Residue changes in a nanobody modelled against a HicB-like antitoxin

The target was a bacterial protein containing a HicB-like antitoxin domain of a toxin-antitoxin system.

Target sequence: MKTLNDYMAMSYRMEIVEDKDEGGFVVSYPDLPGCITCGETVESAVANALDAKKAWLEAALEDGVEIHEPDSLEDYSGQFKLRIPRSLHRSLAEHSQREGISMNQYCVYLLSRNDAVFSK

Starting nanobody (VHH), numbered sequentially rather than by an antibody scheme: EVQLLESGGGEVQPGGSLRLSCAASGFTGTGDSQSWYRQAPGKQREWVSVIRMNNDPDYAESVKGRFTISRDNAKNTLYLQMSSLRAEDTAVYYCAKFEVDLDGGSRMYWGQGTLVTVKP

Computed backbone of the complex, before any changes:
Amino acid sequence: MKTLNDYMAMSYRMEIVEDKDEGGFVVSYPDLPGCITCGETVESAVANALDAKKAWLEAALEDGVEIHEPDSLEDYSGQFKLRIPRSLHRSLAEHSQREGISMNQYCVYLLSRNDAVFSK
Amino acid sequence: EVQLLESGGGEVQPGGSLRLSCAASGFTGTGDSQSWYRQAPGKQREWVSVIRMNNDPDYAESVKGRFTISRDNAKNTLYLQMSSLRAEDTAVYYCAKFEVDLDGGSRMYWGQGTLVTVKP
């Protein structure tokens, strides 16, 4: 029988979509049906999504809801496409340049740091 | 006060159709998702369908092409149109809403359920 910590350690992919009509970003986990949240920035939306993942899994375990596991790591290339506002793109480019690393490396740092905060 | 109230369940012959309704009240946020789940006797509650805030529906493989989720925002009502019903669809169907609240944490809300019986 798997615990909350076991599921939290699994690699559930995120889907992030900009809400051009109302602003901000919507984040969902395709393999956790209905686990969805939003935030004004990508950073806040991702942080909220990590909290939502924990809350969703807690509720599912308490209520006896079937929890689908993500596919094995073999099904993950480590690549996905993210569409972001032009202002955020500029901000990430400026910050990464100041740090002397690629924008990709900077984004990985931000995502990894925030994902690890909710994976304990 | 959040409330979800399902209706529309009943007995039907195989190949028949039913439309389930879920009246929602007390919800204030955007970014929430609304879902249908079902629980057959002796089984875990399983996901059937979800509709996201951008009206993007998704379905469990077992019901794709047979069930349609929709909602009427003016009436705060979620629907599940079920067709080509099979004996395996017999279950108590629950309306659910996953609400993300940055102040008080994320929460899953359930209705009381409505019974759908597909006669053998």
């Amino acid at each position: 029988m798997k615990t909350l910590n076991d599921y939290m350690a699994m690699s559930y992919r995120m889907e992030i979509v900009e809400d051009k009509d109302e602003g901000g970003f919507v984040v969902s986990y395709p393999d956790l049906p209905g686990c969805i949240t939003c935030g004004e920035t990508v950073e806040s939306a991702v942080a909220n999504a990590l909290d939502a993942k924990k809350a969703w899994l807690e509720a599912a375990l308490e209520d006896g809801v079937e929890i689908h596991e993500p596919d094995s790591l073999e099904d993950y290339s480590g690549q996905f496409k993210l569409r972001i506002p032009r202002s955020l793109h500029r901000s990430l480019a400026e910050h990464s340049q100041r740090e002397g690393i690629s924008m990709n490396q900077y984004c990985v740092y931000l995502l990894s740091r925030n994902d690890a905060v909710f994976s304990k | 006060e959040v409330q979800l109230l399902e209706s529309g369940g009943g007995e039907v012959q195989p190949g028949g159709s039913l439309r389930l309704s879920c009246a929602a009240s007390g919800f204030t946020g955007t970014g929430d998702s609304q879902s249908w789940y079902r629980q057959a006797p002796g089984k875990q509650r399983e996901w059937v369908s979800v509709i996201r805030m951008n009206n993007d529906p998704d379905y469990a493989e077992s019901v794709k092409g047979r069930f349609t989720i929709s909602r009427d925002n003016a009436k705060n009502t979620l629907y599940l149109q079920m067709s080509s019903l099979r004996a395996e669809d017999t279950a108590v169907y629950y309306c659910a809403k996953f609400e993300v609240d940055l102040d008080g944490g994320s929460r899953m809300y359930w209705g009381q359920g409505t019974l759908v019986t597909v006669k053998p």

All structures and effects on binding were predicted computationally, and none was measured experimentally.

The first variant carried Leu102Phe in the binder's CDR3, where the leucine rested against Asn48 in a target helix. Predicted binding was essentially unchanged, and the starting design remained the baseline. Phe102 kept that contact and also reached target Cys38, while framework Tyr37 of the binder lost its hydrogen bond to the backbone of target Pro33. The gain and the loss may have offset each other.

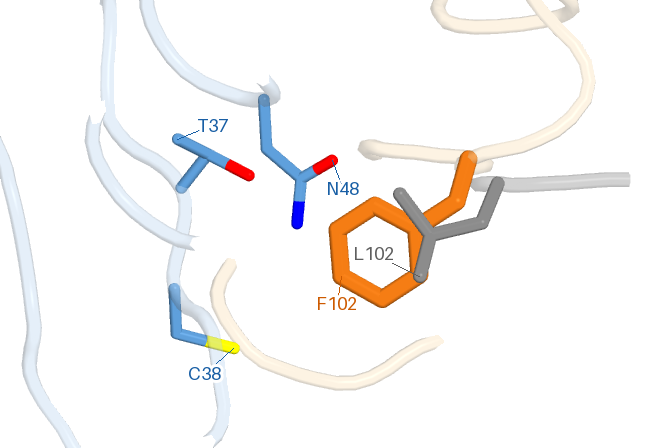
Leu102Phe near target Thr37, Cys38 and Asn48, with the old side chain in gray, the new one in orange and target residues in blue. Throughout, dashed lines are the polar contacts of just the one model drawn; only those that persist from model to model count as bonds in the text.

Phe98Thr replaced a CDR3 ring that lay against target Cys35 and the helical residues Ala52, Ala55 and Trp56. This variant scored far below the baseline and was discarded. It could not be placed reliably on the target. A small, polar threonine probably could not cover the largely hydrophobic patch that the ring had occupied.

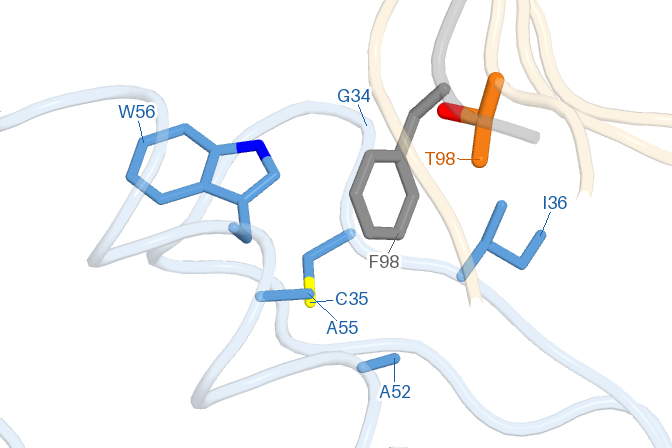
Phe98Thr superimposed on the earlier design's pose, with target Cys35, Ala52, Ala55 and Trp56.

Ser106Arg introduced a long, positively charged side chain at a CDR3 position that only grazed target Ala55. The change was predicted to be neutral and was not retained. Arg106 formed a hydrogen bond to target Thr37 and touched Ala52. Binder Asp32 also met target Thr37, but binder Leu102 left target Asn48, suggesting that contacts had been redistributed without net benefit.

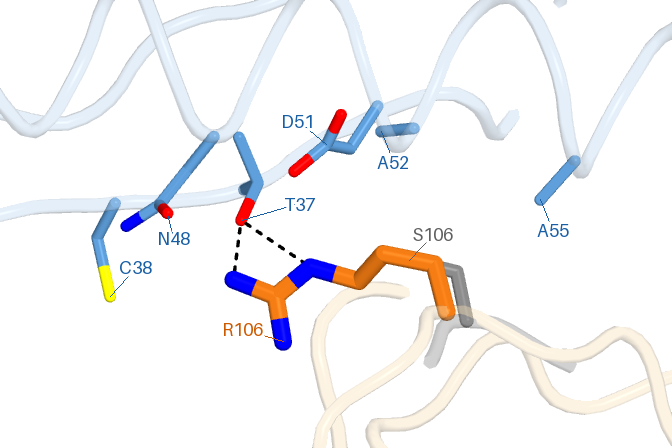
Ser106Arg with target Thr37, Asn48, Asp51, Ala52 and Ala55.

In CDR2, Arg52Ser shortened a side chain that contacted Ile36 on a target strand. The modelled interaction was about as strong as before, so the baseline stood. Serine still touched Ile36, which suggested that this contact did not require arginine's length or charge. Binder Val100 replaced Leu102 against target Asn48, and binder Ser33 lost its packing against target Gly34.

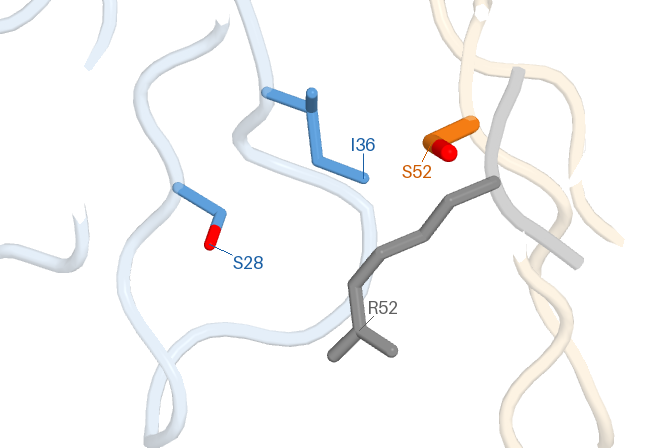
Arg52Ser beside target Ser28 and Ile36.

Arg52Thr and Met53Ile together altered adjacent CDR2 residues that touched target Ile36 and Val26, respectively. The pair scored level with the baseline and was not carried forward. Thr52 preserved the Ile36 contact, whereas Ile53 had no persistent partner. The contact between methionine and Val26 therefore appeared dispensable, at least alongside Thr52.

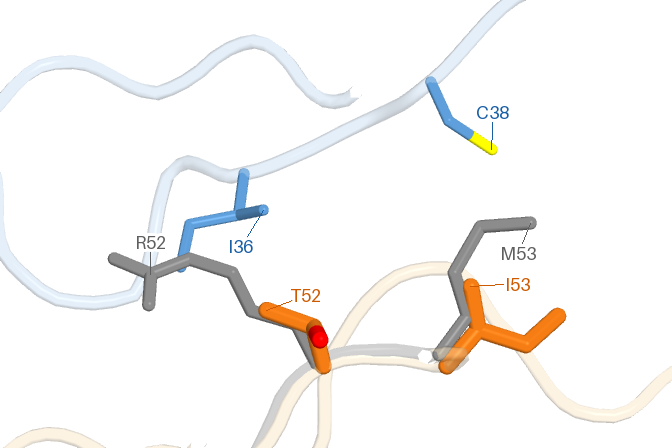
Arg52Thr and Met53Ile near target Ile36 and Cys38, with the old binder superimposed on the new pose.

Leu102Pro placed a conformationally restricted residue at the CDR3 position adjoining target Asn48. No appreciable change in binding was predicted, and leucine stayed. Proline made no lasting contact with the target. Taken with the phenylalanine variant, this implied that packing at position 102 contributed little.

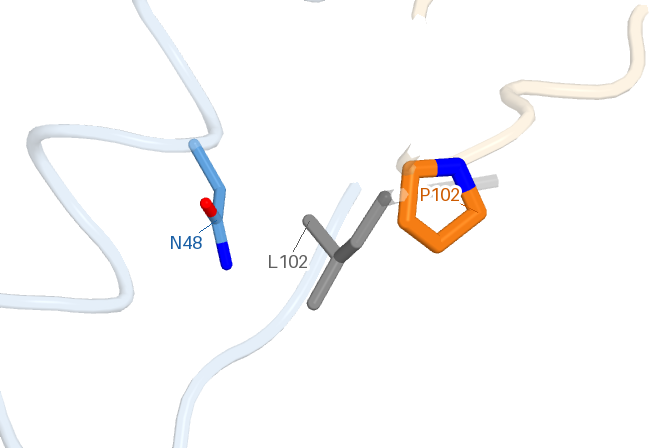
Leu102Pro beside target Asn48.

Asp32Phe exchanged an acidic CDR1 residue, in marginal contact with target Ile36, for an aromatic one. The modelled interaction got stronger, and this variant became the baseline. Phe32 lay along the target strand formed by Ile36, Thr37 and Cys38, while binder Leu102 lost contact with target Asn48. The ring probably buried strand surface that a short, charged aspartate was poorly suited to cover.

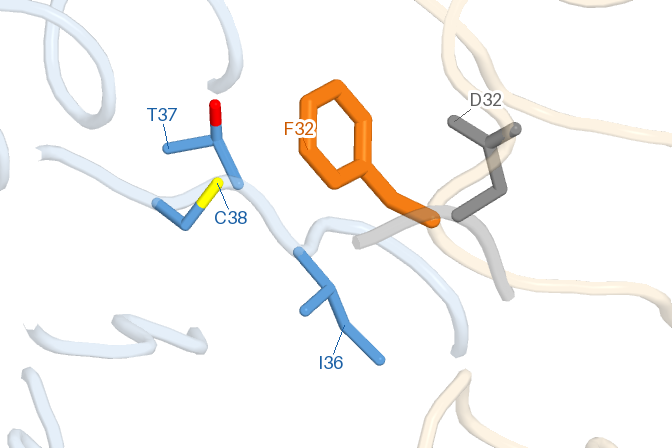
Asp32Phe with target Ile36, Thr37 and Cys38.

On the Phe32 baseline, Phe98Met substituted a flexible hydrophobic chain for the CDR3 ring against target Cys35, Ala52, Ala55 and Trp56. Predicted binding was reduced, and the change was rejected. No dependable binding arrangement emerged. Together with the threonine result, this suggested that the site needed the breadth or rigidity of a ring as well as hydrophobicity.

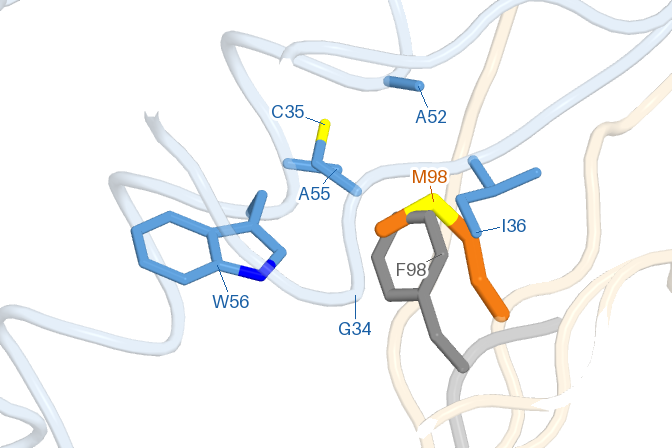
Phe98Met with target Cys35, Ala52, Ala55 and Trp56.

Arg52Lys in CDR2 was combined with Gly104Ala in CDR3. The arginine contacted target Ile36, and the glycine only brushed target Asp51. The combination was predicted to be neutral, and neither change was kept. Lys52 maintained the Ile36 contact, Ala104 had no consistent partner, and binder Leu102 returned to target Asn48. Position 52 again appeared tolerant of different side chains.

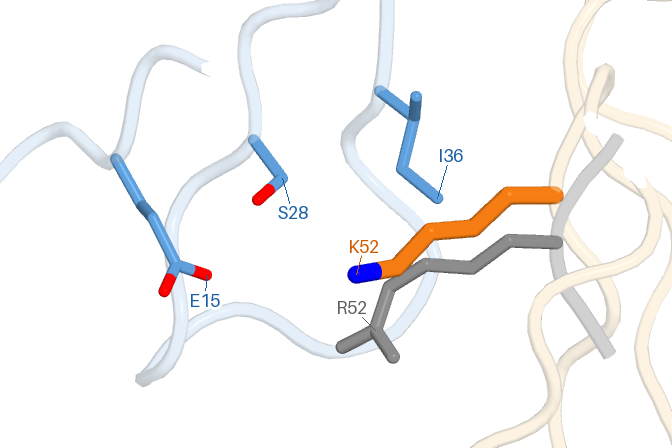
Arg52Lys with target Glu15, Ser28 and Ile36.

Ser33Leu enlarged a CDR1 residue that hydrogen-bonded to the backbone of target Gly34 and sat against Gly34 and Ile36. The change was predicted to be strongly deleterious, so serine was retained. The variant's position on the target was uncertain. Leucine lacks a hydroxyl and needs more room, so it probably both removed the hydrogen bond and hindered close approach to the target backbone.

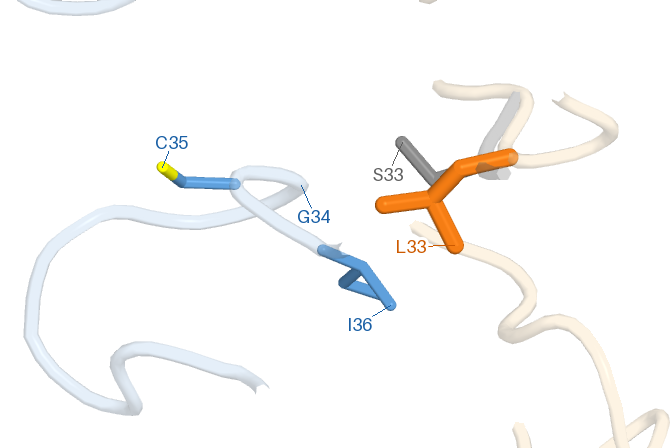
Ser33Leu superimposed on the earlier design's pose, with target Gly34, Cys35 and Ile36.

Ser35Tyr put an aromatic side chain at a nearby CDR1 position that had only slight contact with target Gly34. The modelled interaction became much weaker, and the variant was dropped. Modelling yielded no well-defined complex. Although the serine made little contact, its small size may have mattered in a space too narrow for tyrosine.

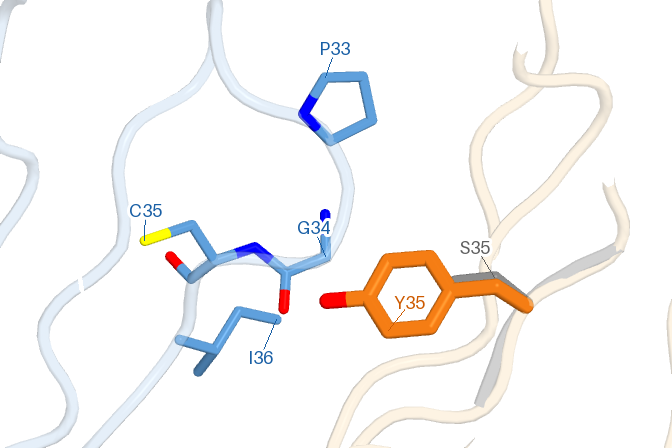
Ser35Tyr superimposed on the earlier design's pose, with target Pro33, Gly34, Cys35 and Ile36.

Ser106Arg was then applied to the Phe32 baseline, in which this CDR3 serine lightly touched target Asp51, Ala52 and Ala55. Predicted binding was greatly reduced, and the change was rejected. No reliable placement was obtained, so contacts could not explain why a previously neutral change now had a cost. The two backgrounds differed only at position 32. Because Arg106 and Phe32 had each reached target Thr37 in separate variants, competition for space was one possibility.

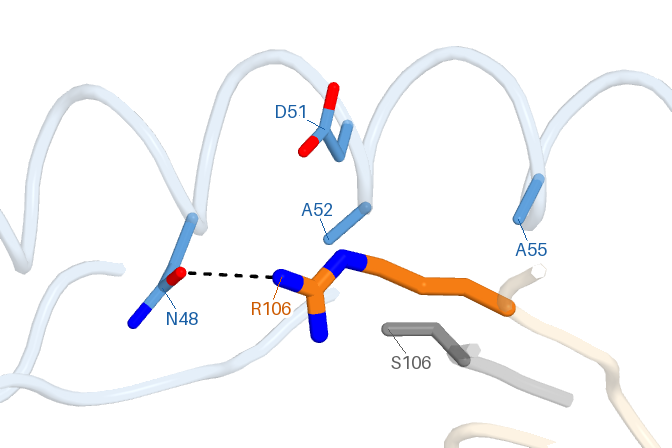
Ser106Arg with target Asn48, Asp51, Ala52 and Ala55.

Phe98Trp and Gly104Lys were introduced together in CDR3. The phenylalanine lay against target Cys35, Ala52, Ala55 and Trp56, while the glycine scarcely reached target Asp51. The variant scored far above the baseline and replaced it, carrying both changes forward. Trp98 preserved the ring's contacts and added a hydrogen bond to the backbone of target Ile36. Lys104 had no stable contact, and binder Leu102 regained target Asn48. Tryptophan offered a plausible explanation, since its indole combines a broad aromatic face with a hydrogen-bond donor. However, neither change was tested alone, and a longer-range electrostatic contribution from lysine could not be excluded.

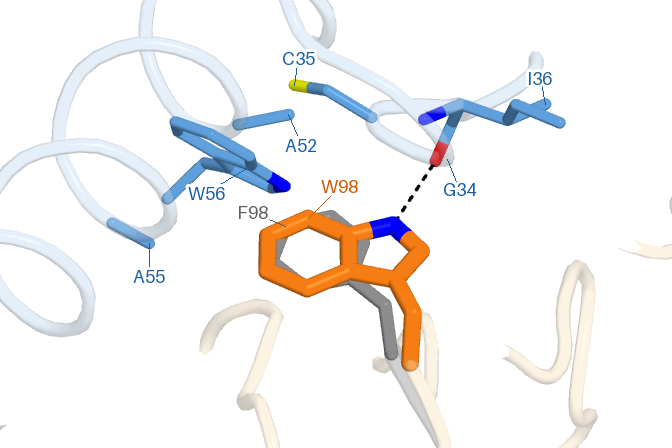
Phe98Trp with target Cys35, Ile36, Ala52, Ala55 and Trp56.

Gly31Arg added a basic side chain at a CDR1 position that had no regular contact with the target. Predicted binding was improved, making this variant the new baseline. Arg31 formed salt bridges with target Asp19 and Glu22, hydrogen-bonded to the backbone of Gly23 and rested against Cys38. Binder Thr30 also gained a hydrogen bond to target Glu22. Binder Trp98 and Val100 picked up contacts with target Gly34 and Ile36, respectively, while binder Arg52 left Ile36. The benefit probably came from pairing a long, positive side chain with a previously unengaged acidic patch.

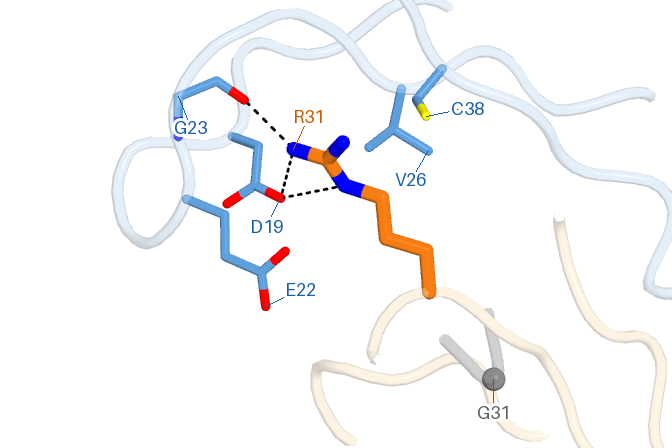
Gly31Arg near target Asp19, Glu22, Gly23 and Cys38, with the old binder superimposed on the new pose.

Phe32Asn in CDR1 was paired with Val100Tyr in CDR3. In this baseline Phe32 only skimmed target Ile36, while Val100 sat against target Ile36 and Thr37. The modelled interaction got much weaker, and both changes were discarded. Asn32 remained in marginal contact with Ile36. Tyr100 touched target Thr37 and Cys38 but no longer Ile36, and binder Leu102 lost target Asn48. Reduced hydrophobic cover over Ile36 or crowding by tyrosine may have contributed, but these modest shifts did not fully explain so large an effect or assign it to either change.

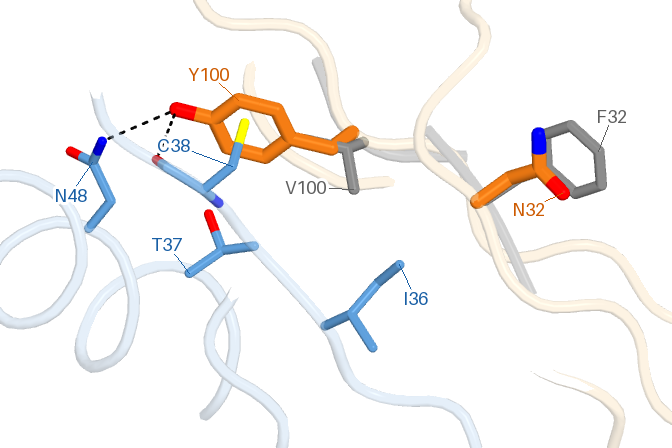
Phe32Asn and Val100Tyr with target Ile36, Thr37, Cys38 and Asn48.

Thr30Ser and Arg31Gly shortened neighbouring CDR1 residues. The threonine hydrogen-bonded to target Glu22, and the arginine engaged target Asp19, Glu22, Gly23 and Cys38. The pair was predicted to be deleterious and was not adopted. Neither new residue kept a steady contact, and binder Trp98 and Val100 lost target Gly34 and Ile36, respectively. Binder Phe32 settled back along target Ile36, Thr37 and Cys38, apparently without compensating. The result was consistent with the earlier benefit of Arg31, although the effect of Thr30Ser was not isolated.

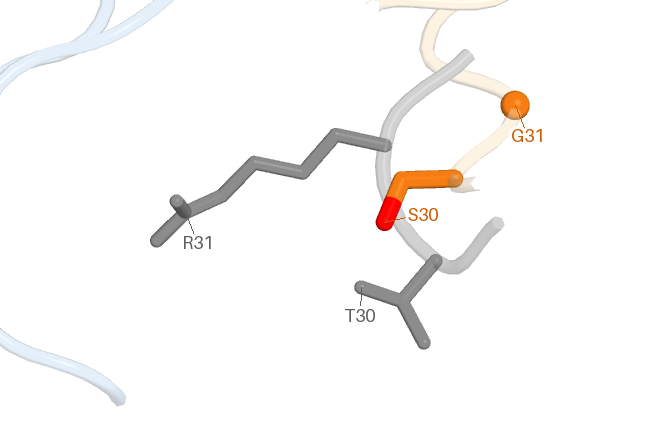
Thr30Ser and Arg31Gly, with the old binder superimposed on the new pose.

The best design overall carried Gly31Arg, Asp32Phe, Phe98Trp and Gly104Lys. It scored far above the starting nanobody, and its interface was predicted with confidence.

Final sequence: EVQLLESGGGEVQPGGSLRLSCAASGFTGTRFSQSWYRQAPGKQREWVSVIRMNNDPDYAESVKGRFTISRDNAKNTLYLQMSSLRAEDTAVYYCAKWEVDLDKGSRMYWGQGTLVTVKP

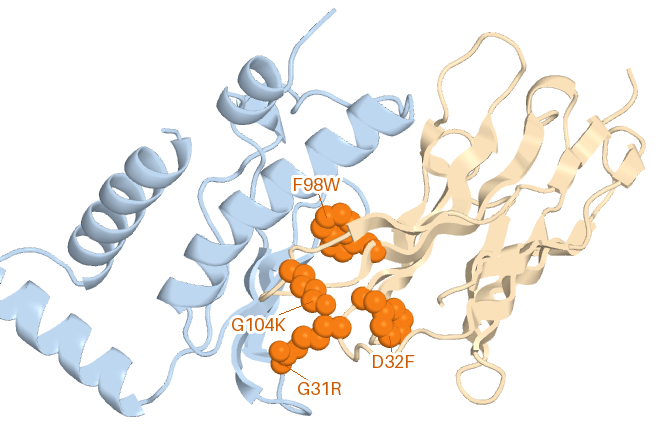
The final complex, with the target in pale blue, the binder in pale orange and side chains that differ from the start as orange spheres.

Overall, the predictions favored a large aromatic residue at binder position 98, against target Cys35, Ala52, Ala55 and Trp56. Tryptophan, tested only together with Lys104, also hydrogen-bonded to the backbone of target Ile36. In CDR1 they favored arginine at 31 for target Asp19 and Glu22, phenylalanine at 32 near the Ile36 to Cys38 strand, and small serines at 33 and 35 beside target Gly34, with Ser33 supplying a hydrogen bond. Binder Val100 covered the same strand, and binder Met108 lay against target Trp56. Framework residues Tyr37, Gln44, Arg45, Trp47 and Trp110 together contacted target Pro33 and the stretch from Asp63 to Glu66, although neither they nor Met108 were varied.

Binder positions 52 and 102 tolerated every replacement tried, without predicted gain. The predictions argued against threonine or methionine at 98, bulky residues at 33 or 35, arginine at 106 once Phe32 was present, Asn32 combined with Tyr100, and shortening residues 30 and 31 so that they no longer reached the target's acidic patch.